# Editing a minibinder against glucosamine 6-phosphate N-acetyltransferase

The target is glucosamine 6-phosphate N-acetyltransferase from Onchocercidae.

Target sequence: LQNFVADCKTIFAESFLNFIHSQGLPEVPEGYHLRPLMSTDYRRGYLELLSQLTVVGDVTEEMFLRRFSLMRSTSPPSYYIIVIEHKEIKRVVASATLVLEWKFIHDTGCRGRIEDVVVDKSIRGQHFGMLLNQHLVALARYIGVYKLSLECKDELISFYKQFGFQKDEGNNFLVQKF

Starting binder: SQEEEDADLLKEAQDFLSLMERGQGDPELAREFRRFLEEVKRDPSLMPRLRRMFERFSKGENFEELLREAIQ

Folding the sequences together gives this model.
Amino acid sequence: LQNFVADCKTIFAESFLNFIHSQGLPEVPEGYHLRPLMSTDYRRGYLELLSQLTVVGDVTEEMFLRRFSLMRSTSPPSYYIIVIEHKEIKRVVASATLVLEWKFIHDTGCRGRIEDVVVDKSIRGQHFGMLLNQHLVALARYIGVYKLSLECKDELISFYKQFGFQKDEGNNFLVQKF
Amino acid sequence: SQEEEDADLLKEAQDFLSLMERGQGDPELAREFRRFLEEVKRDPSLMPRLRRMFERFSKGENFEELLREAIQ
Repeated sequence: LQNFVADCKTIFAESFLNFIHSQGLPEVPEGYHLRPLMSTDYRRGYLELLSQLTVVGDVTEEMFLRRFSLMRSTSPPSYYIIVIEHKEIKRVVASATLVLEWKFIHDTGCRGRIEDVVVDKSIRGQHFGMLLNQHLVALARYIGVYKLSLECKDELISFYKQFGFQKDEGNNFLVQKF
Repeated sequence: SQEEEDADLLKEAQDFLSLMERGQGDPELAREFRRFLEEVKRDPSLMPRLRRMFERFSKGENFEELLREAIQ
């Protein structure tokens, strides 16, 4: 019990995120901290936050830590989950994920996907979604992905165009649910 | 344990190096960092230099300056 509580780790290097931020990204609002997901964020409400976006199910801390460890151990790193922590209440209130897909095409390049963008309902309208996306696009650009993509509802297309995304006319996303 | 902490630091450093090598950053700086990490792997007495470098980097100090100091 004490061991995994004492072993706080970030899902990817915070120093890399700090480096990316220093390249001219907007300041994080007073009272908040933008950082990588931490192994202790289970206790800071990370899954409660995600449940505002989609189905989470019954995920125990042990399950969370096992999945966290698997994601963190990827080499090269493939999961860049960033969060915004509210400093006073010590809870995660926004999050977004950049996932890399390593390829043989594009000179053994990689592509990125932005997924799981969520801002707590109590702080929507304060541009946290914009801040998260600006950081993930900067991360993807630095990494050198040949393409960055995402899926969104129709009403969010204009929001994502602000970060350089365009609707890919003529191409379709098809889903099979199991 | 110190071995677990050292392994975590080496993973962090190796991950950052890999991103520098893929990124649009300075290729010469990436080569210098690669050489330094190989030296740290061969000589564990250099681990405190790497640790100090990354502690200061996480606080916003310039990476190139920190690397140059660590190599001296």

All structures and binding outcomes described here are computed predictions, not measurements.

1. The first variant is K11E/G23L. Binder Lys11, in helix 1, hydrogen-bonds to the backbone of target Arg72 and packs against Ser73, while the loop residue Gly23 grazes target Tyr142 and Ile143. Predicted binding is weaker than for the parent, the best design so far. No reliable pose emerges. Glutamate cannot donate lysine's hydrogen bond, but either edit could be responsible.

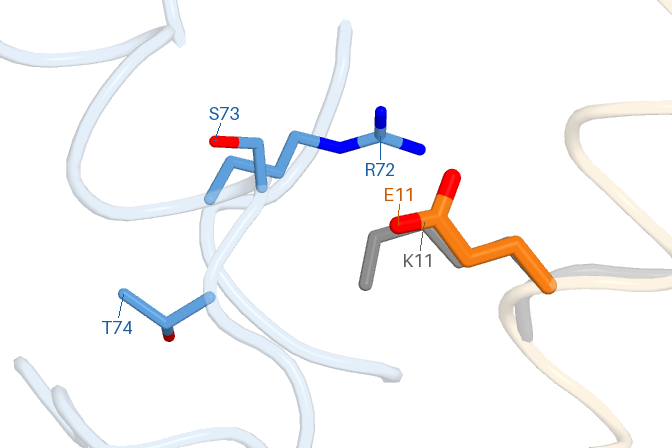
K11E overlaid on the parent's pose near target Arg72 and Ser73, with the old side chain gray, the new one orange and target residues blue. Dashes in these pictures mark polar contacts in a single prediction; only those that persist from model to model count as bonds in the text.

2. G23D changes only that binder glycine beside target Tyr142 and Ile143. With this edit, the binder is expected to bind less strongly. Its placement becomes uncertain. In this parent, the loop may need glycine's flexibility, or a charge may sit poorly by those hydrophobic neighbors.

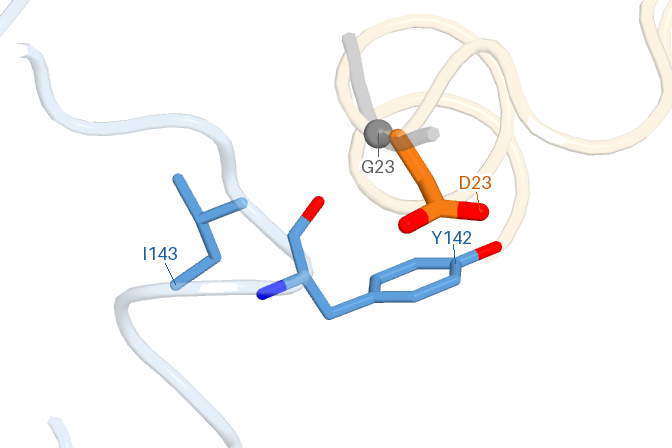
G23D overlaid on the parent's pose beside target Tyr142 and Ile143.

3. D8N/E12M alters two acids in helix 1. Binder Asp8 forms salt bridges with target Lys9 and Arg72, and Glu12 packs against target Ala13 and hydrogen-bonds to Ser15. Where both edits are made, predicted affinity slips. The model finds no dependable pose. Neutral asparagine cannot form salt bridges, a plausible cost, though the edits are not separated here.

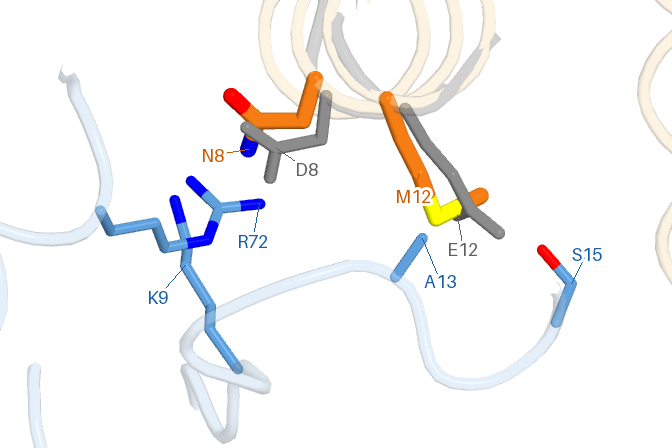
D8N/E12M overlaid on the parent's pose among target Lys9, Ala13, Ser15 and Arg72.

4. F57K replaces a binder ring in helix 3 that rests on target Ser15 and Phe19. It seems from the prediction that this variant binds less strongly than the parent. Its pose is unresolved. A flexible, charged lysine is probably a poor substitute for a flat hydrophobic surface against the target's phenylalanine.

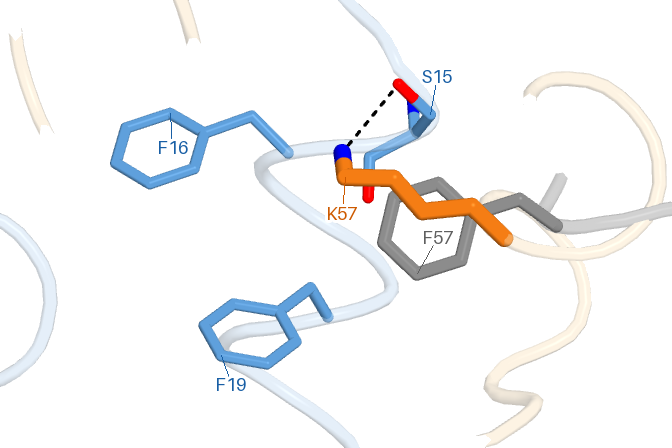
F57K near target Ser15, Phe16 and Phe19.

5. D8V edits only the binder aspartate that pairs with target Lys9 and Arg72. The computed effect is a reduction in affinity. No trustworthy pose results. Valine offers nothing to two positive side chains, and its branched shape is also less suited to a helix.

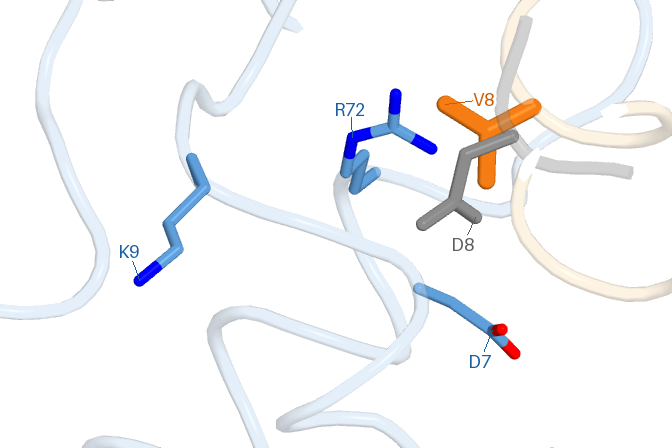
D8V beside target Lys9 and Arg72.

6. L19Y changes the helix 1 leucine that packs against target Phe16 and Ile143. Should it be adopted, the target is predicted to be held more weakly. The binder has no settled position. Tyrosine's bulk and hydroxyl may be hard to accommodate in this hydrophobic patch.

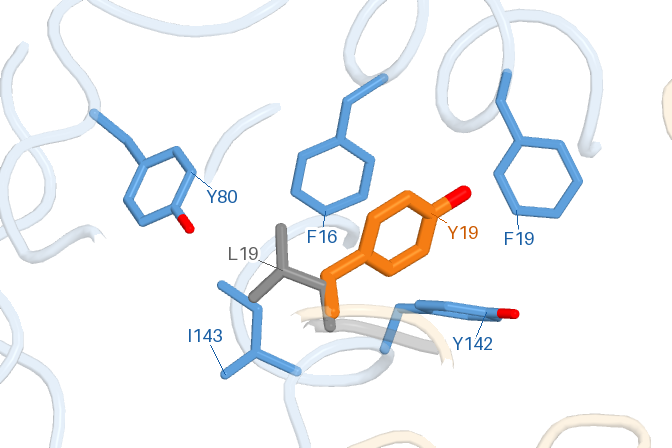
L19Y among target Phe16, Tyr80, Tyr142 and Ile143.

7. S18F replaces a helix 1 serine that makes no lasting contact with the target. Predicted binding improves relative to the parent. The new ring packs against target Pro76 and Trp102, probably covering hydrophobic surface that serine could not reach. Proline and tryptophan both make good partners for an aromatic ring. This variant becomes the parent.

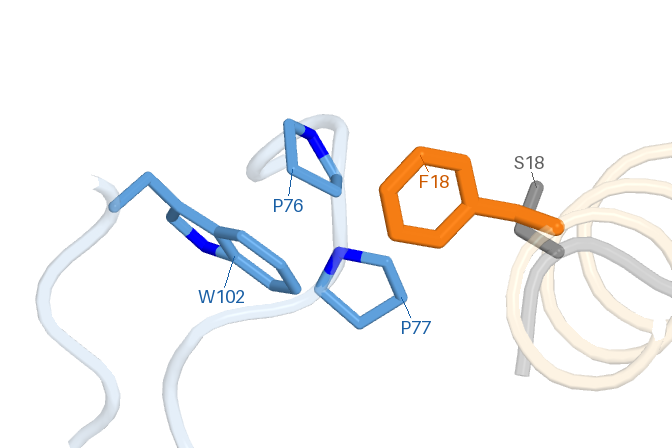
S18F with target Pro76, Pro77 and Trp102.

8. R22E reverses a charge at the end of helix 1, where binder Arg22 lies against target Trp102 and hydrogen-bonds to the backbone of Ile143. So edited, the binder is expected to bind less strongly. Glu22 only brushes Ile143. The likely reason is that arginine can both lie along an aromatic ring and donate to a backbone carbonyl, whereas glutamate is shorter and is not a donor.

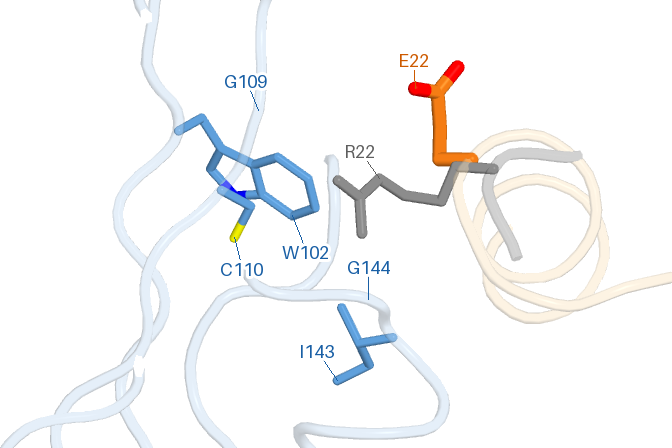
R22E near target Trp102, Ile143 and Gly144.

9. F54I edits a binder residue in helix 3 that only skims target Ser15. With this edit, predicted affinity is roughly preserved. Ile54 makes the same faint contact, suggesting that the interface depends little on this ring. The parent keeps Phe54.

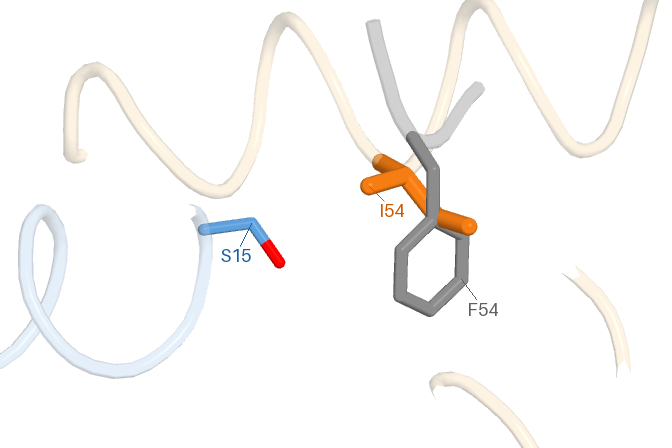
F54I near target Ser15.

10. S58N enlarges a helix 3 serine that packs against target Ser15 and hydrogen-bonds through its own backbone to target Asn18. The variant appears, in the model, to bind less strongly than the parent. Asn58 still touches Ser15 and bonds to Asn18, and binder Phe16, Leu19 and Phe54 gain packing against target Phe19, Tyr80 and Ser15, respectively. These contacts do not explain the decline.

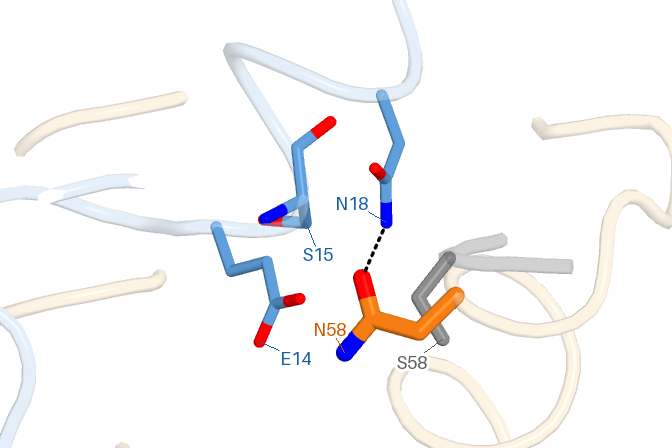
S58N beside target Ser15 and Asn18.

11. D15S/S58A changes binder Asp15, which packs against target Pro77 from helix 1, along with Ser58, the partner of target Ser15 and Asn18. The pair is predicted to reduce affinity sharply. No credible pose remains. Both side chains shrink and could lose packing, but their separate shares are unknown.

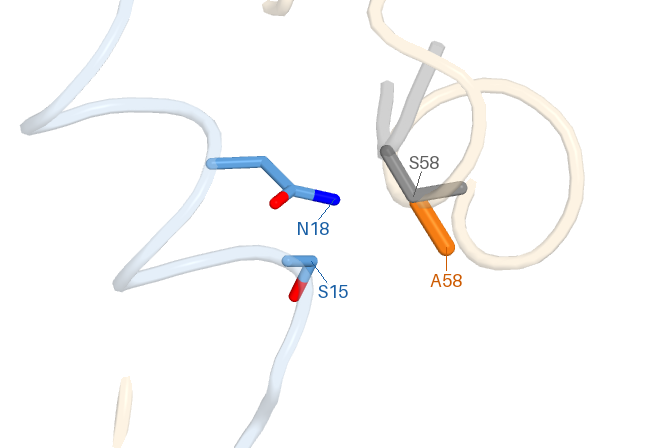
S58A beside target Ser15 and Asn18.

12. D8Q puts an amide in place of the binder acid bridging target Lys9 and Arg72. Should it be adopted, the modelled hold on the target loosens. Gln8 merely grazes Arg72, and binder Glu12 loses its hydrogen bond to target Ser15, although Phe57 gains contact with that serine. Every neutral replacement tried at position 8 appears in a variant predicted to be weaker, which suggests that the charge matters.

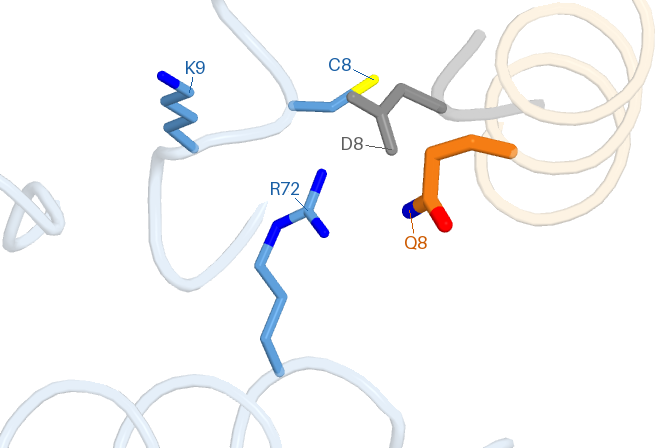
D8Q with target Lys9 and Arg72.

13. L19P replaces the binder leucine that rests on target Phe16 and Ile143. Predicted binding is essentially unchanged. Pro19 keeps both contacts and adds Tyr142. Binder Lys11, Phe18 and Phe57 gain packing on target Arg72, Pro77 and Ser15, respectively, while Ser58 loses its packing on Ser15. Proline usually strains a helix, but its compact nonpolar ring may fit where tyrosine does not. The parent keeps Leu19.

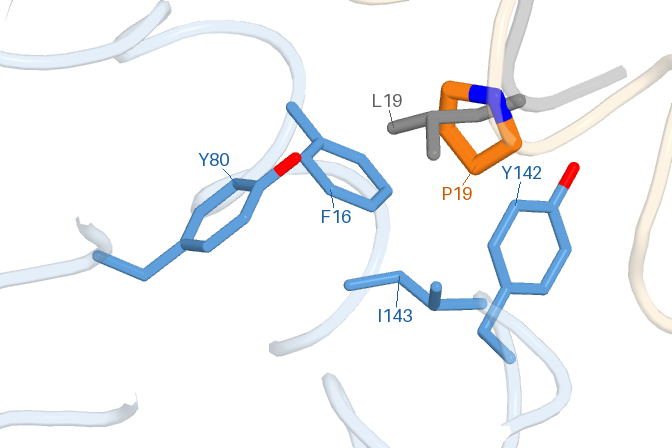
L19P among target Phe16, Tyr142 and Ile143.

14. E12L changes the binder glutamate that touches target Ala13 and hydrogen-bonds to Ser15. With this edit, the binder is expected to bind about as strongly as before. Leu12 keeps only the Ala13 contact. Binder Lys11 loses its bond to target Arg72, while Leu19 and Phe57 gain packing on target Tyr80 and Ser15. The glutamate's hydrogen bond seems dispensable, but the edit is not kept.

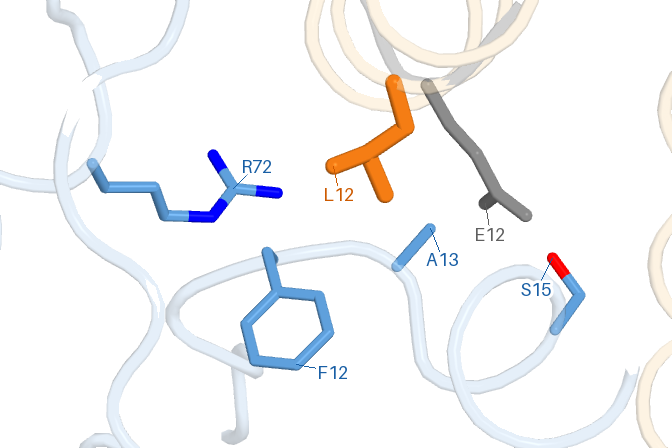
E12L near target Phe12, Ala13 and Ser15.

15. D15L swaps the binder aspartate lying against target Pro77 for a hydrophobic residue. Where this edit is made, predicted affinity falls steeply. The pose becomes unreliable. Both variants lacking Asp15 fare very poorly, so its charge or shape may matter, though one packing contact does not explain so large an effect.

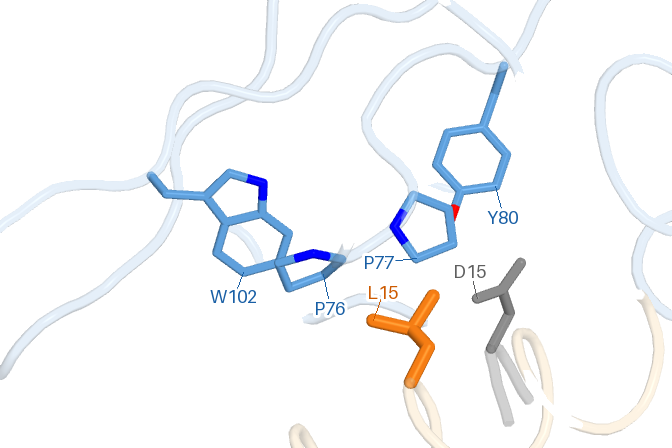
D15L near target Pro76, Pro77, Tyr80 and Trp102.

16. E12W places a large aromatic group where binder Glu12 meets target Ala13 and Ser15. It seems from the prediction that this variant binds far more strongly than the parent. Trp12 packs against Ala13 without the bond to Ser15, and binder Ser58 gains a hydrogen bond to target Asn18. Since leucine makes little difference here, the broad ring probably offers more than hydrophobicity alone, though the contacts do not fully account for the gain. This variant becomes the parent.

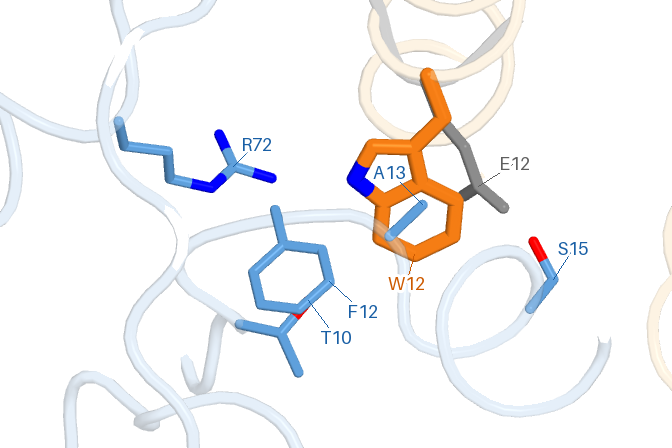
E12W among target Phe12, Ala13, Ser15 and Arg72.

17. Q24G removes a binder loop side chain that has no persistent target contact. The computed effect is a reduction in affinity. Gly24 makes no steady contact either, and binder Ser58 loses a hydrogen bond to target Asn18. Extra loop flexibility might unsettle the binder, but any such effect is indirect.

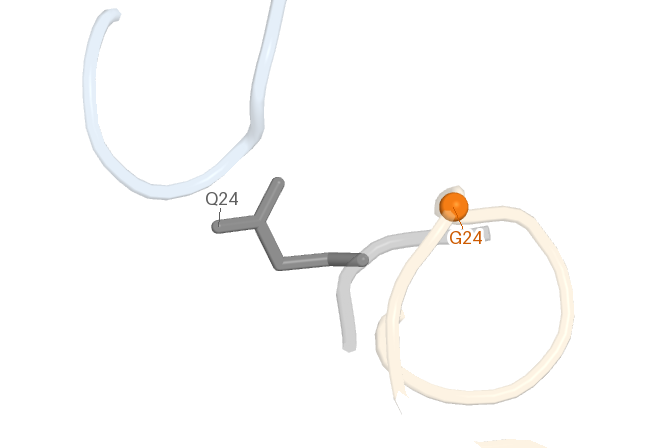
Q24G, with the parent overlaid on the new pose and no target residue close enough to draw.

18. M20L/G23D changes binder Met20 in helix 1 and Gly23 in the loop, neither of which steadily touches the target in this parent. Should both be adopted, the target is predicted to be held more tightly. The new residues also lack steady contacts, but binder Trp12 now packs against target Phe12 and Arg72 as well, suggesting an indirect change in fit. G23D alone lowered predicted binding in an earlier parent, so either Leu20 or the altered background may make the difference, and neither edit can be credited alone. Both are kept.

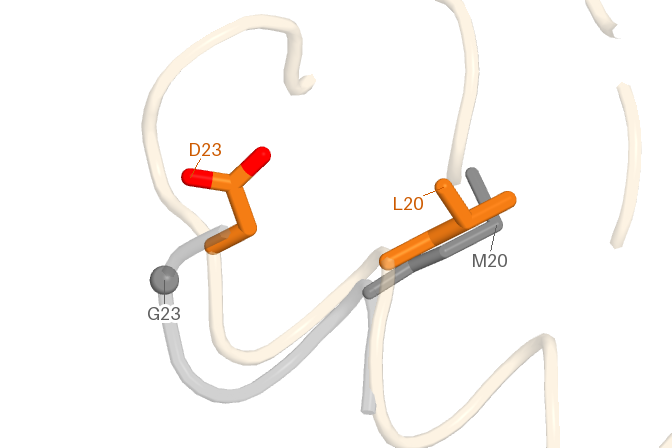
M20L/G23D, with no target residue close enough to draw.

The best design overall is this last variant, E12W/S18F/M20L/G23D relative to the start. It has a confidently modelled interface and is predicted to bind far more strongly than the starting binder.

Final binder: SQEEEDADLLKWAQDFLFLLERDQGDPELAREFRRFLEEVKRDPSLMPRLRRMFERFSKGENFEELLREAIQ

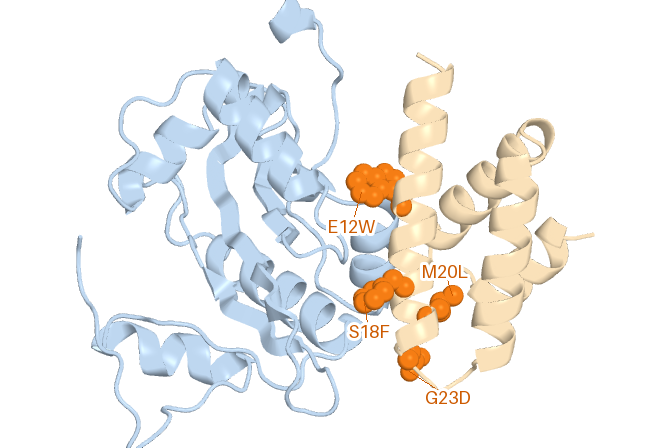
The final complex, with the target pale blue, the binder pale orange and side chains that differ from the start as orange spheres.

For this target, the predictions favor a first helix that combines aromatic packing with well-placed charges. Binder position 12 does best with tryptophan against target Phe12, Ala13 and Arg72, and position 18 with phenylalanine against target Pro76 and Trp102. Position 8 favors an acid facing target Lys9 and Arg72, position 15 aspartate beside target Pro77, and position 22 arginine reaching target Trp102 and the backbone of Ile143 and Gly144. Binder Lys11 also bonds to the target's backbone, but is never tested alone.

Binder position 19 suits a modest nonpolar side chain against target Phe16 and Ile143. In helix 3, the predictions favor phenylalanine at 57 against target Phe19 and serine at 58 beside target Ser15 and Asn18, while position 54 tolerates isoleucine. They argue against neutralizing Asp8, replacing Asp15, reversing the charge at 22, or introducing tyrosine at 19, glycine at 24, lysine at 57 or asparagine at 58. Leu20 and Asp23 are supported only as a pair, in a binder that already carries Trp12 and Phe18.